# Tuning a minibinder against a bacterial DUF370 protein

A proline near the start of a helix marked the site on the target, a bacterial DUF370 domain-containing protein. Beside it lay hydrophobic strands bordered by charged residues.

Target sequence: MNKQNRQNISYSMISVGFKNMVARNRIVAVISPHSRPVRILINEAKNGNKLVDATLGKKTKSVVVMDSDHVVLSSNTVDTITQRIQDSNFDDE

Starting binder, 71 residues: SEEDSLDVYVYPPSNPKAVKKFVELMRRLKKFFPGDPEEFKKVIKNALAKGKKTMSDELFDELKKELLKLL

Here is the predicted structure of the unmutated complex.
Amino acid sequence: MNKQNRQNISYSMISVGFKNMVARNRIVAVISPHSRPVRILINEAKNGNKLVDATLGKKTKSVVVMDSDHVVLSSNTVDTITQRIQDSNFDDE
Amino acid sequence: SEEDSLDVYVYPPSNPKAVKKFVELMRRLKKFFPGDPEEFKKVIKNALAKGKKTMSDELFDELKKELLKLL
Repeated sequence: MNKQNRQNISYSMISVGFKNMVARNRIVAVISPHSRPVRILINEAKNGNKLVDATLGKKTKSVVVMDSDHVVLSSNTVDTITQRIQDSNFDDE
Repeated sequence: SEEDSLDVYVYPPSNPKAVKKFVELMRRLKKFFPGDPEEFKKVIKNALAKGKKTMSDELFDELKKELLKLL
């Protein structure tokens, strides 16, 4: 039995809006932008040149935190992003 | 979904660096909560519930150990 096939599925890319994609295996968290702690997190990322605005001017509905400390703003909901992560899972079901 | 608290998704276990970064993120968020420790406990409980569904047992055990230290 060859176990190596399981490893290849971690390279999936997840759309966070229009043509903006992030690697599934680099996502730390997907969170709602509605609380003050999250707004502070966004401002810290902006000041550190780690903010990626993928909303194209639309309302921010989710915040994706990457393992590089980048913070990605998306106009997709948290539920939408998490569904895309789940749908891109190629592990044995 | 309701708009009253953090919805946090813990990425699956193929990335142990993500576990460490998630714990660091929660520690940072704890510092900025409005001073309601029950609300932060709820955030931790929700994150652990989601992590249990999506992570390997080994990575989940590490996450749980580290997050409980924040309470």

All structures and binding effects were computed, not measured. Below, target residues are labelled as such, and all others belong to the binder.

Initially, Leu29, Phe32 and Phe33 gathered around that proline, target Pro37. The binder's first helix lay across the site, and the loop preceding it ran alongside target Val30 and Ile31. Each candidate was made from the current lead, beginning with this design.

## 1. E3D+F22E+F32M

Loop residue Glu3 grazed target His34. In the helix, Phe22 rested on target Val28 and Ala29, and Phe32 on target Pro37, Ile40 and Glu44.

The combination was a large loss for predicted binding, and the starting design stayed. No reliable pose emerged. Placing a carboxylate on a hydrophobic strand was a plausible cause, although F22E was not tested alone.

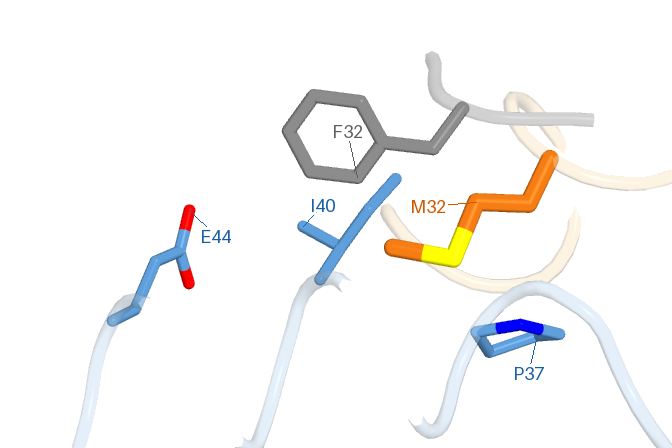
F32M, with the old side chain gray, the new one orange, and target Pro37, Ile40 and Glu44 blue. In every panel, a dashed line is a polar contact in that particular model; a bond that most other predictions lack is treated as absent in the text.

## 2. A18L

Ala18, in the first helix, only just reached target Ile27 and Val28.

With A18L, modelled binding got much better, making this the current lead. Leucine packed against target Arg26, Val28 and Asp67, and Asp7 gained a backbone hydrogen bond to target Ser32. The larger side chain probably filled space that alanine had left empty.

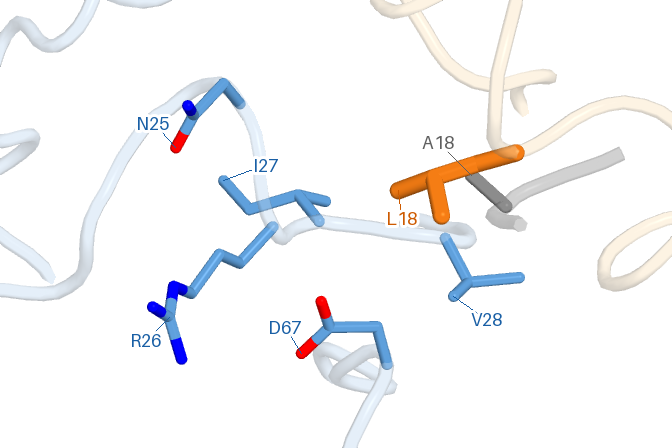
A18L beside target Arg26, Ile27, Val28 and Asp67.

## 3. L6F+Y11F+F33M

All three positions lay in loops. Leu6 brushed target Ser35, and Phe33 touched target Pro37. In the current lead's model, Tyr11 paired its backbone with target Val30 and contacted target Thr82.

Where these mutations were made, predicted affinity climbed, and all three were kept. Phe6 nestled among target Ile31, Ser35, Pro37 and Val38, Met33 stayed on target Pro37, and Phe11 made little contact. Glu3 and Asp4 gained salt bridges to target Arg36, with Glu3 also bonding backbone to backbone. The Phe6 ring may have anchored the loop, but its contribution was not isolated.

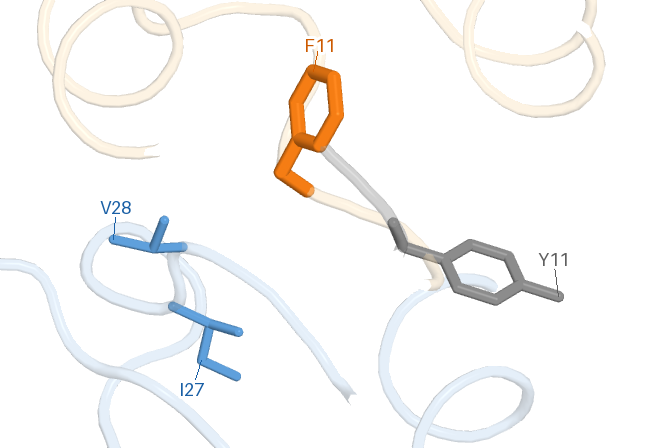
Y11F near target Ile27 and Val28, with the old binder laid onto the new pose.

## 4. E3S+L18M

Glu3 held target Arg36 through both backbone and charge, while Leu18 lay against target Arg26 and Asp67.

The computed verdict was weakened binding, so the pair was dropped. Met18 kept those neighbours and added target Val28, but Ser3 had no lasting contact, and Tyr9 left target Val78. Losing the hold on the arginine seemed the likelier cost.

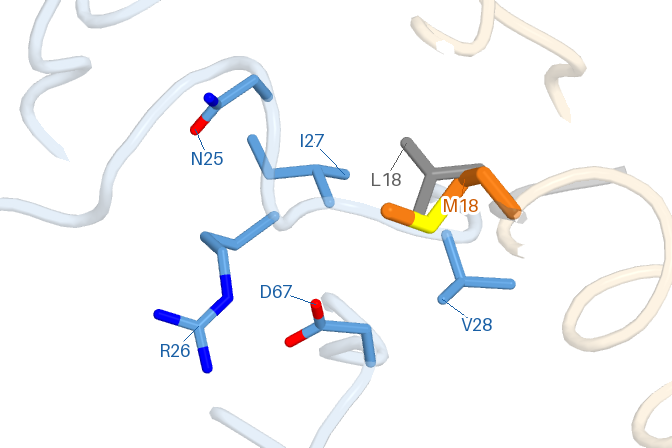
L18M with target Arg26, Val28 and Asp67.

## 5. P12I

Pro12 sat in the loop, at the fringe of target Arg24.

The P12I variant was a weaker predicted binder than the current lead and was set aside. Isoleucine found no stable partner, and Glu3 and Asp4 lost their bonds to target Arg36. Proline's rigidity may have helped position the whole loop.

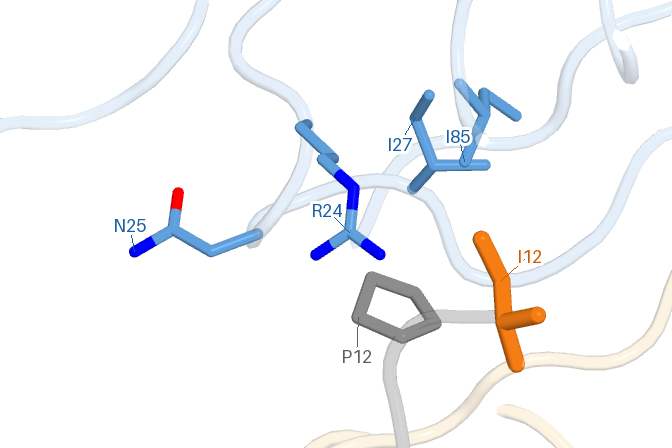
P12I near target Arg24, Asn25, Ile27 and Ile85.

## 6. D7V

Loop residue Asp7 hydrogen-bonded to target Ser32 through its backbone.

D7V made essentially no difference to predicted binding, and the current lead stood. Valine formed the same bonds, presumably because they did not require the acidic side chain.

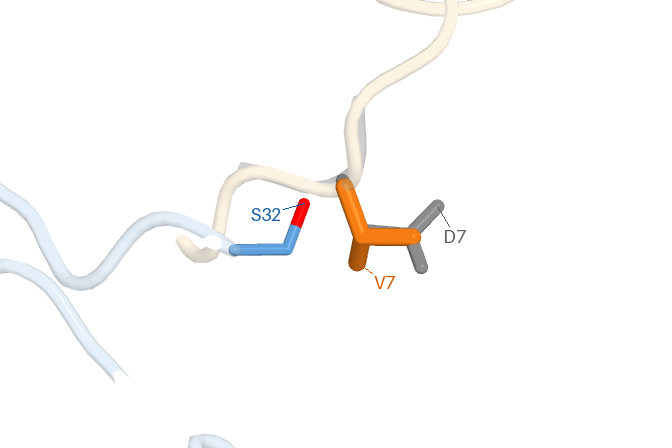
D7V next to target Ser32.

## 7. D4G+L25K

Asp4 formed a salt bridge with target Arg36 and touched target Pro37. Leu25, in the helix, covered target Leu41 and Val65.

For this pair, modelled binding got much worse, and neither mutation was kept. The binder shifted, Gly4 made no persistent contact, and Glu3 released target Arg36. Lys25 now met target Val28 and Asp69. Its salt bridge to the latter apparently could not offset the lost hydrophobic packing and loop bonds.

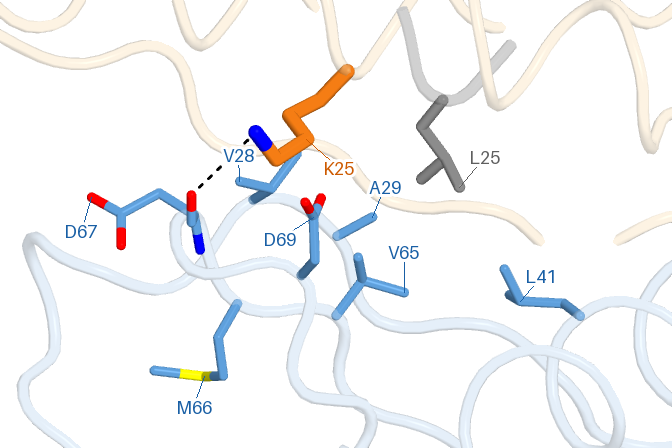
L25K among target Val28, Leu41, Val65 and Asp69.

## 8. E3T+D7I

Glu3 and Asp7 tied the loop to target Arg36 and Ser32, respectively.

With both replaced, predicted affinity slipped, and the current lead remained. Thr3 came away from the target, and Ile7 only skimmed target Ser32. Asp4 lost its contacts, and Tyr9 its backbone bond to target Val30. Since the similar valine had been tolerated at position 7, suspicion fell mainly on E3T.

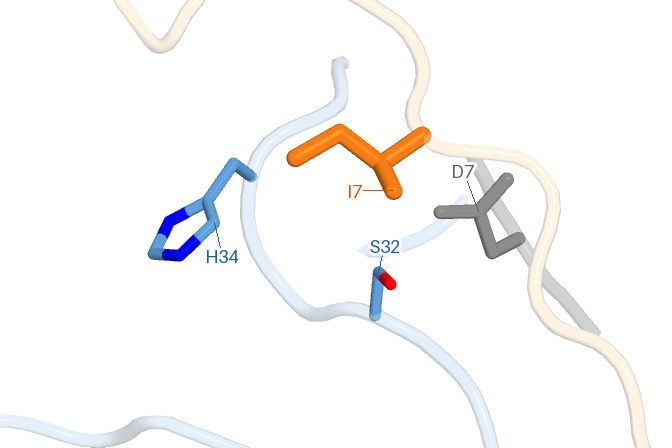
D7I near target Ser32 and His34, with the old binder laid onto the new pose.

## 9. Y9L+F22L

Tyr9 paired its loop backbone with target Val30 and leaned on target Val78 and Thr82. Phe22 covered target Val28 and Ala29.

The prediction was greatly weakened binding, and the candidate was discarded. Leu9 retained the same partners, but Leu22 no longer reached target Ala29. Phe11 gained strand contacts while the salt bridges to target Arg36 disappeared. Leucine perhaps filled one or both sites less fully than an aromatic ring.

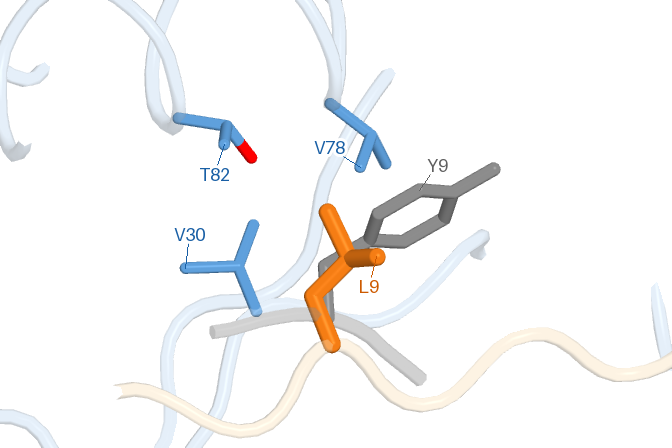
Y9L with target Val30, Val78 and Thr82.

## 10. F11Y

Phe11 had only glancing contact with target Ile27 and Val28.

The F11Y variant was about equal to the current lead in computed binding and was not adopted. Tyrosine reached target Thr82 and Ile85, while Glu3 lost its salt bridge. Either ring seemed acceptable, suggesting that candidate 3 owed its gain to the other mutations.

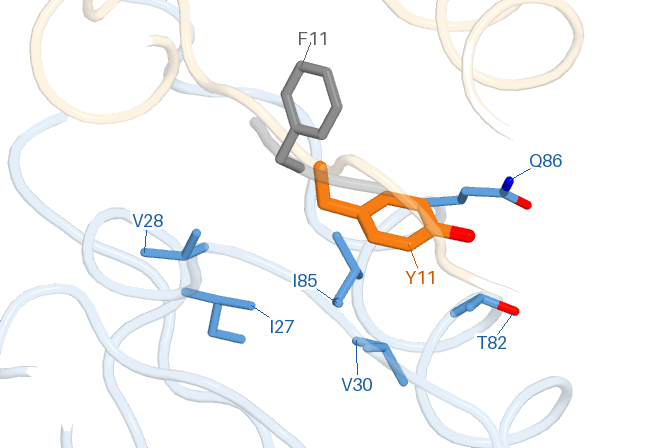
F11Y among target Ile27, Val28, Thr82 and Ile85.

## 11. D4E+V10I+K21F

Asp4 engaged target Arg36 and Pro37, and Val10, further along the loop, grazed target Val28 and Ala29. Helix residue Lys21 lay on target Val28 and Asp67 and formed a salt bridge with target Asp69.

The trio was a loss for predicted binding and went no further. Ile10 gained target Ile31, but Phe21 kept only target Val28, and neither Glu3 nor Glu4 held target Arg36. The added hydrophobic bulk probably failed to repay the missing charge pairs.

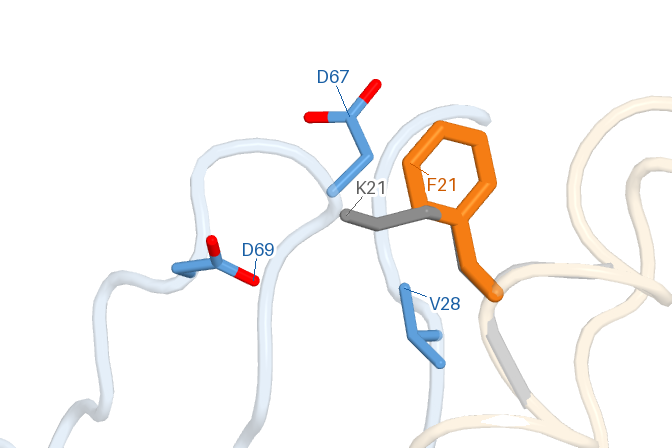
K21F beside target Val28, Asp67 and Asp69.

## 12. P13G+R28K

Pro13, in the loop, had no consistent target contact. Arg28, in the helix, formed a salt bridge with target Glu44.

Here modelled binding got better, and the candidate became the current lead. Lys28 kept the bridge and also packed against that glutamate, while Gly13 brushed target Arg24. Leu18 lost contact with target Asp67, and Phe32 with target Glu44. A freer loop or a better-fitting lysine could have helped, but the contacts did not settle the cause.

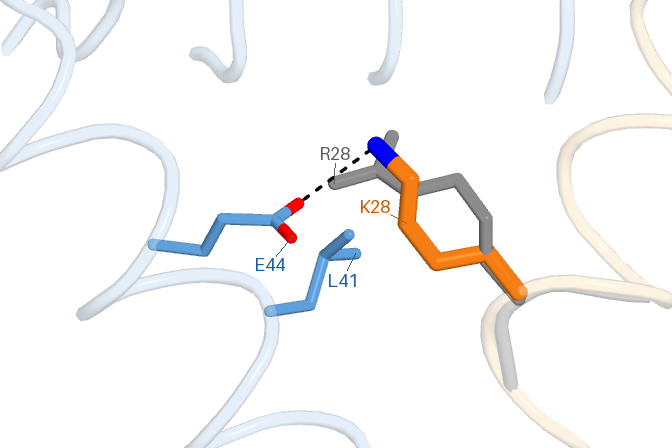
R28K with target Leu41 and Glu44.

## 13. Y9P+F11Y

Tyr9 still met target Val30, Val78 and Thr82. Phe11 now rested on target Thr82, Ile85 and Gln86, with a backbone hydrogen bond to target Arg24.

Where both were mutated, predicted affinity fell sharply, and the current lead stayed. In a shifted pose, Pro9 touched target Ile31, Val10 took over the pairing with target Val30, and Tyr11 scarcely reached the target. Proline lacks a backbone NH and probably disrupted the strand-like pairing, since F11Y alone had been neutral earlier.

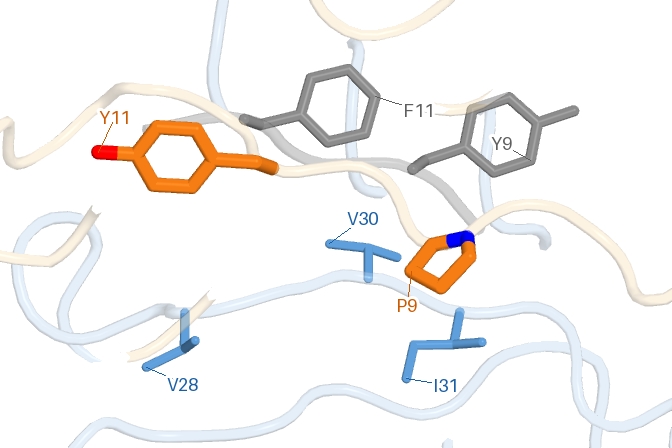
Y9P+F11Y near target Val28, Val30 and Ile31, with the old binder laid onto the new pose.

## 14. Y9V+F32K

The Tyr9 side chain lay on target Val78 and Thr82, and Phe32 on target Pro37, Ile40 and Leu41.

Binding was computed to weaken, and the pair was rejected. Val9 kept only the backbone bond. Lys32 touched target Ile40 and bridged to target Glu44 but left target Pro37 and Leu41. The pose moved, and Asp4 lost its contacts. Reduced hydrophobic coverage at either position was a likely cause.

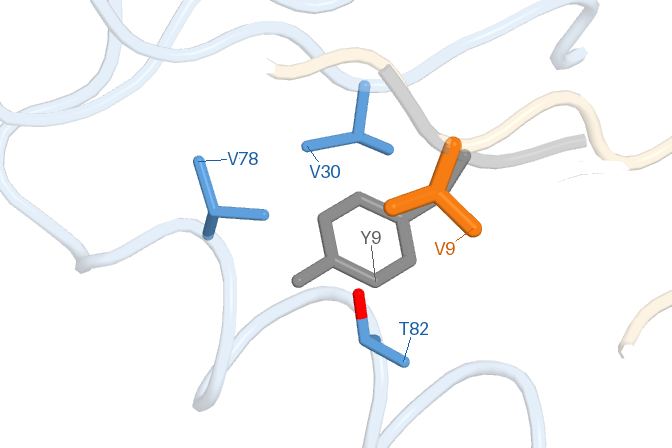
Y9V beside target Val30, Val78 and Thr82.

## 15. L18I+F22K

Leu18 contacted target Arg26, and Phe22 sat over target Val28 and Ala29.

This variant was a weaker predicted binder than the current lead and was not retained. Ile18 added target Val28. Lys22 touched the same valine and hydrogen-bonded to its backbone, but lost target Ala29. As with the earlier replacements of Phe22, removing the ring may have left the strand poorly covered.

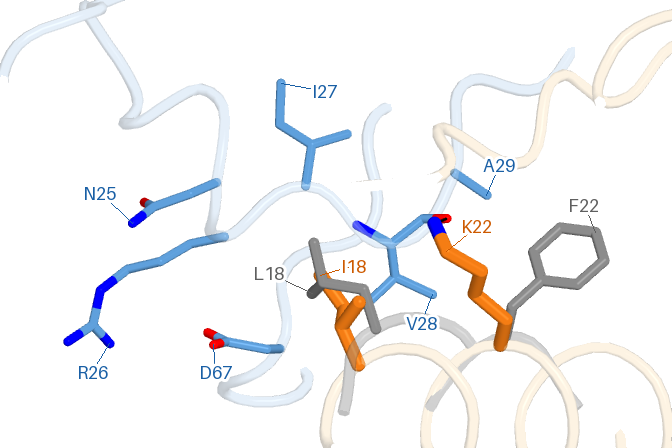
L18I+F22K with target Arg26, Val28 and Ala29.

## 16. F6Y+F11L+M33Y

Phe6 sat among target Ile31, Ser35, Pro37 and Val38. Phe11 lay on target Thr82, Ile85 and Gln86, and Met33 on target Pro37.

These mutations were a heavy loss for predicted binding and were dropped. Tyr6 kept its neighbours, but Leu11 left the target helix. Tyr33 reached target Arg36, whose salt bridge with Asp4 vanished. A buried hydroxyl, a missing ring or crowding at the arginine could each have contributed.

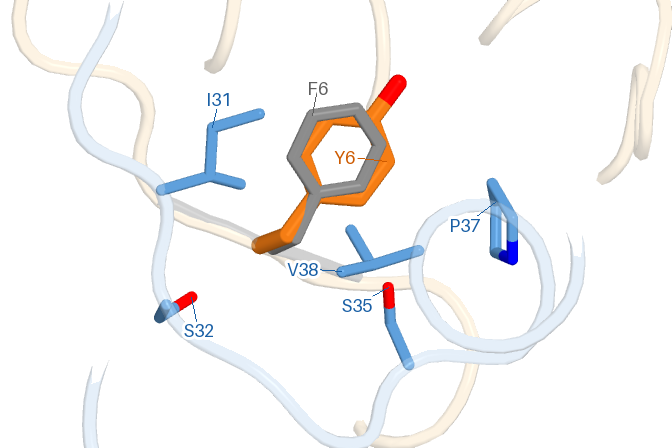
F6Y among target Ile31, Ser35, Pro37 and Val38.

## 17. L18M

Leu18 packed against target Arg26 alone.

With L18M, modelled binding stayed about where it was, so leucine remained. Methionine also reached target Ile27, Val28 and Asp67, without evident benefit. Either side chain seemed large enough, which pointed to E3S as the liability in candidate 4.

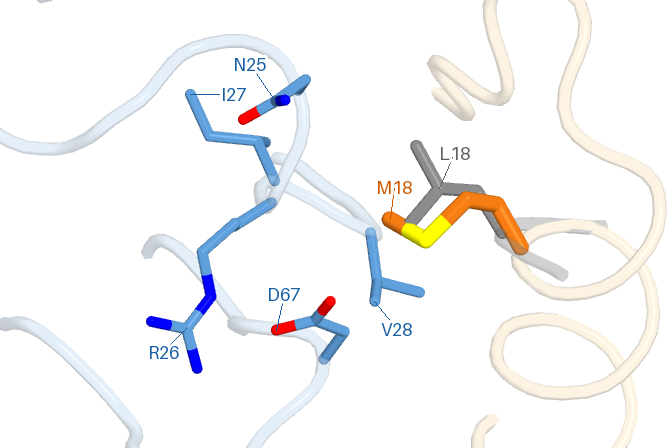
L18M beside target Arg26, Ile27, Val28 and Asp67.

## The resulting design and the target's preferences

Candidate 12 was best overall. It carried L6F+Y11F+P13G+A18L+R28K+F33M and was predicted to bind far better than the start, through a confidently modelled interface.

Final sequence: SEEDSFDVYVFPGSNPKLVKKFVELMRKLKKFMPGDPEEFKKVIKNALAKGKKTMSDELFDELKKELLKLL

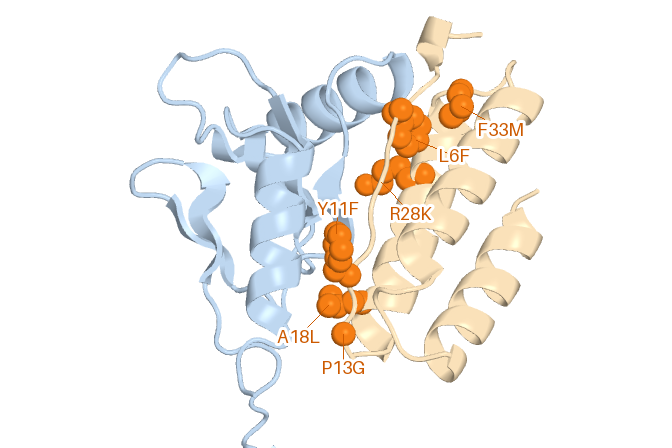
The final complex, with the target pale blue, the binder pale orange, and side chains that differ from the start as orange spheres.

Along the helix, the predictions favored leucine or methionine over alanine at position 18, where A18L was the only gain traced to a single mutation. They also favored keeping Phe22 over target Val28 and Ala29, Leu25 over target Leu41 and Val65, and hydrophobic side chains at 29, 32 and 33 around target Pro37. Positive residues at 21 and 28 complemented target Asp69 and Glu44.

In the loop, the favored designs had Glu3 and Asp4 at target Arg36, Phe6 beside target Pro37, and aromatic rings at 9 and 11. Positions 7 and 9 supplied backbone bonds to target Ser32 and Val30. Though mostly based on combined mutations, the predictions argued against charges at 22, 25 or 32, proline at 9, replacing Pro12, and loosening the acidic pair's hold on target Arg36.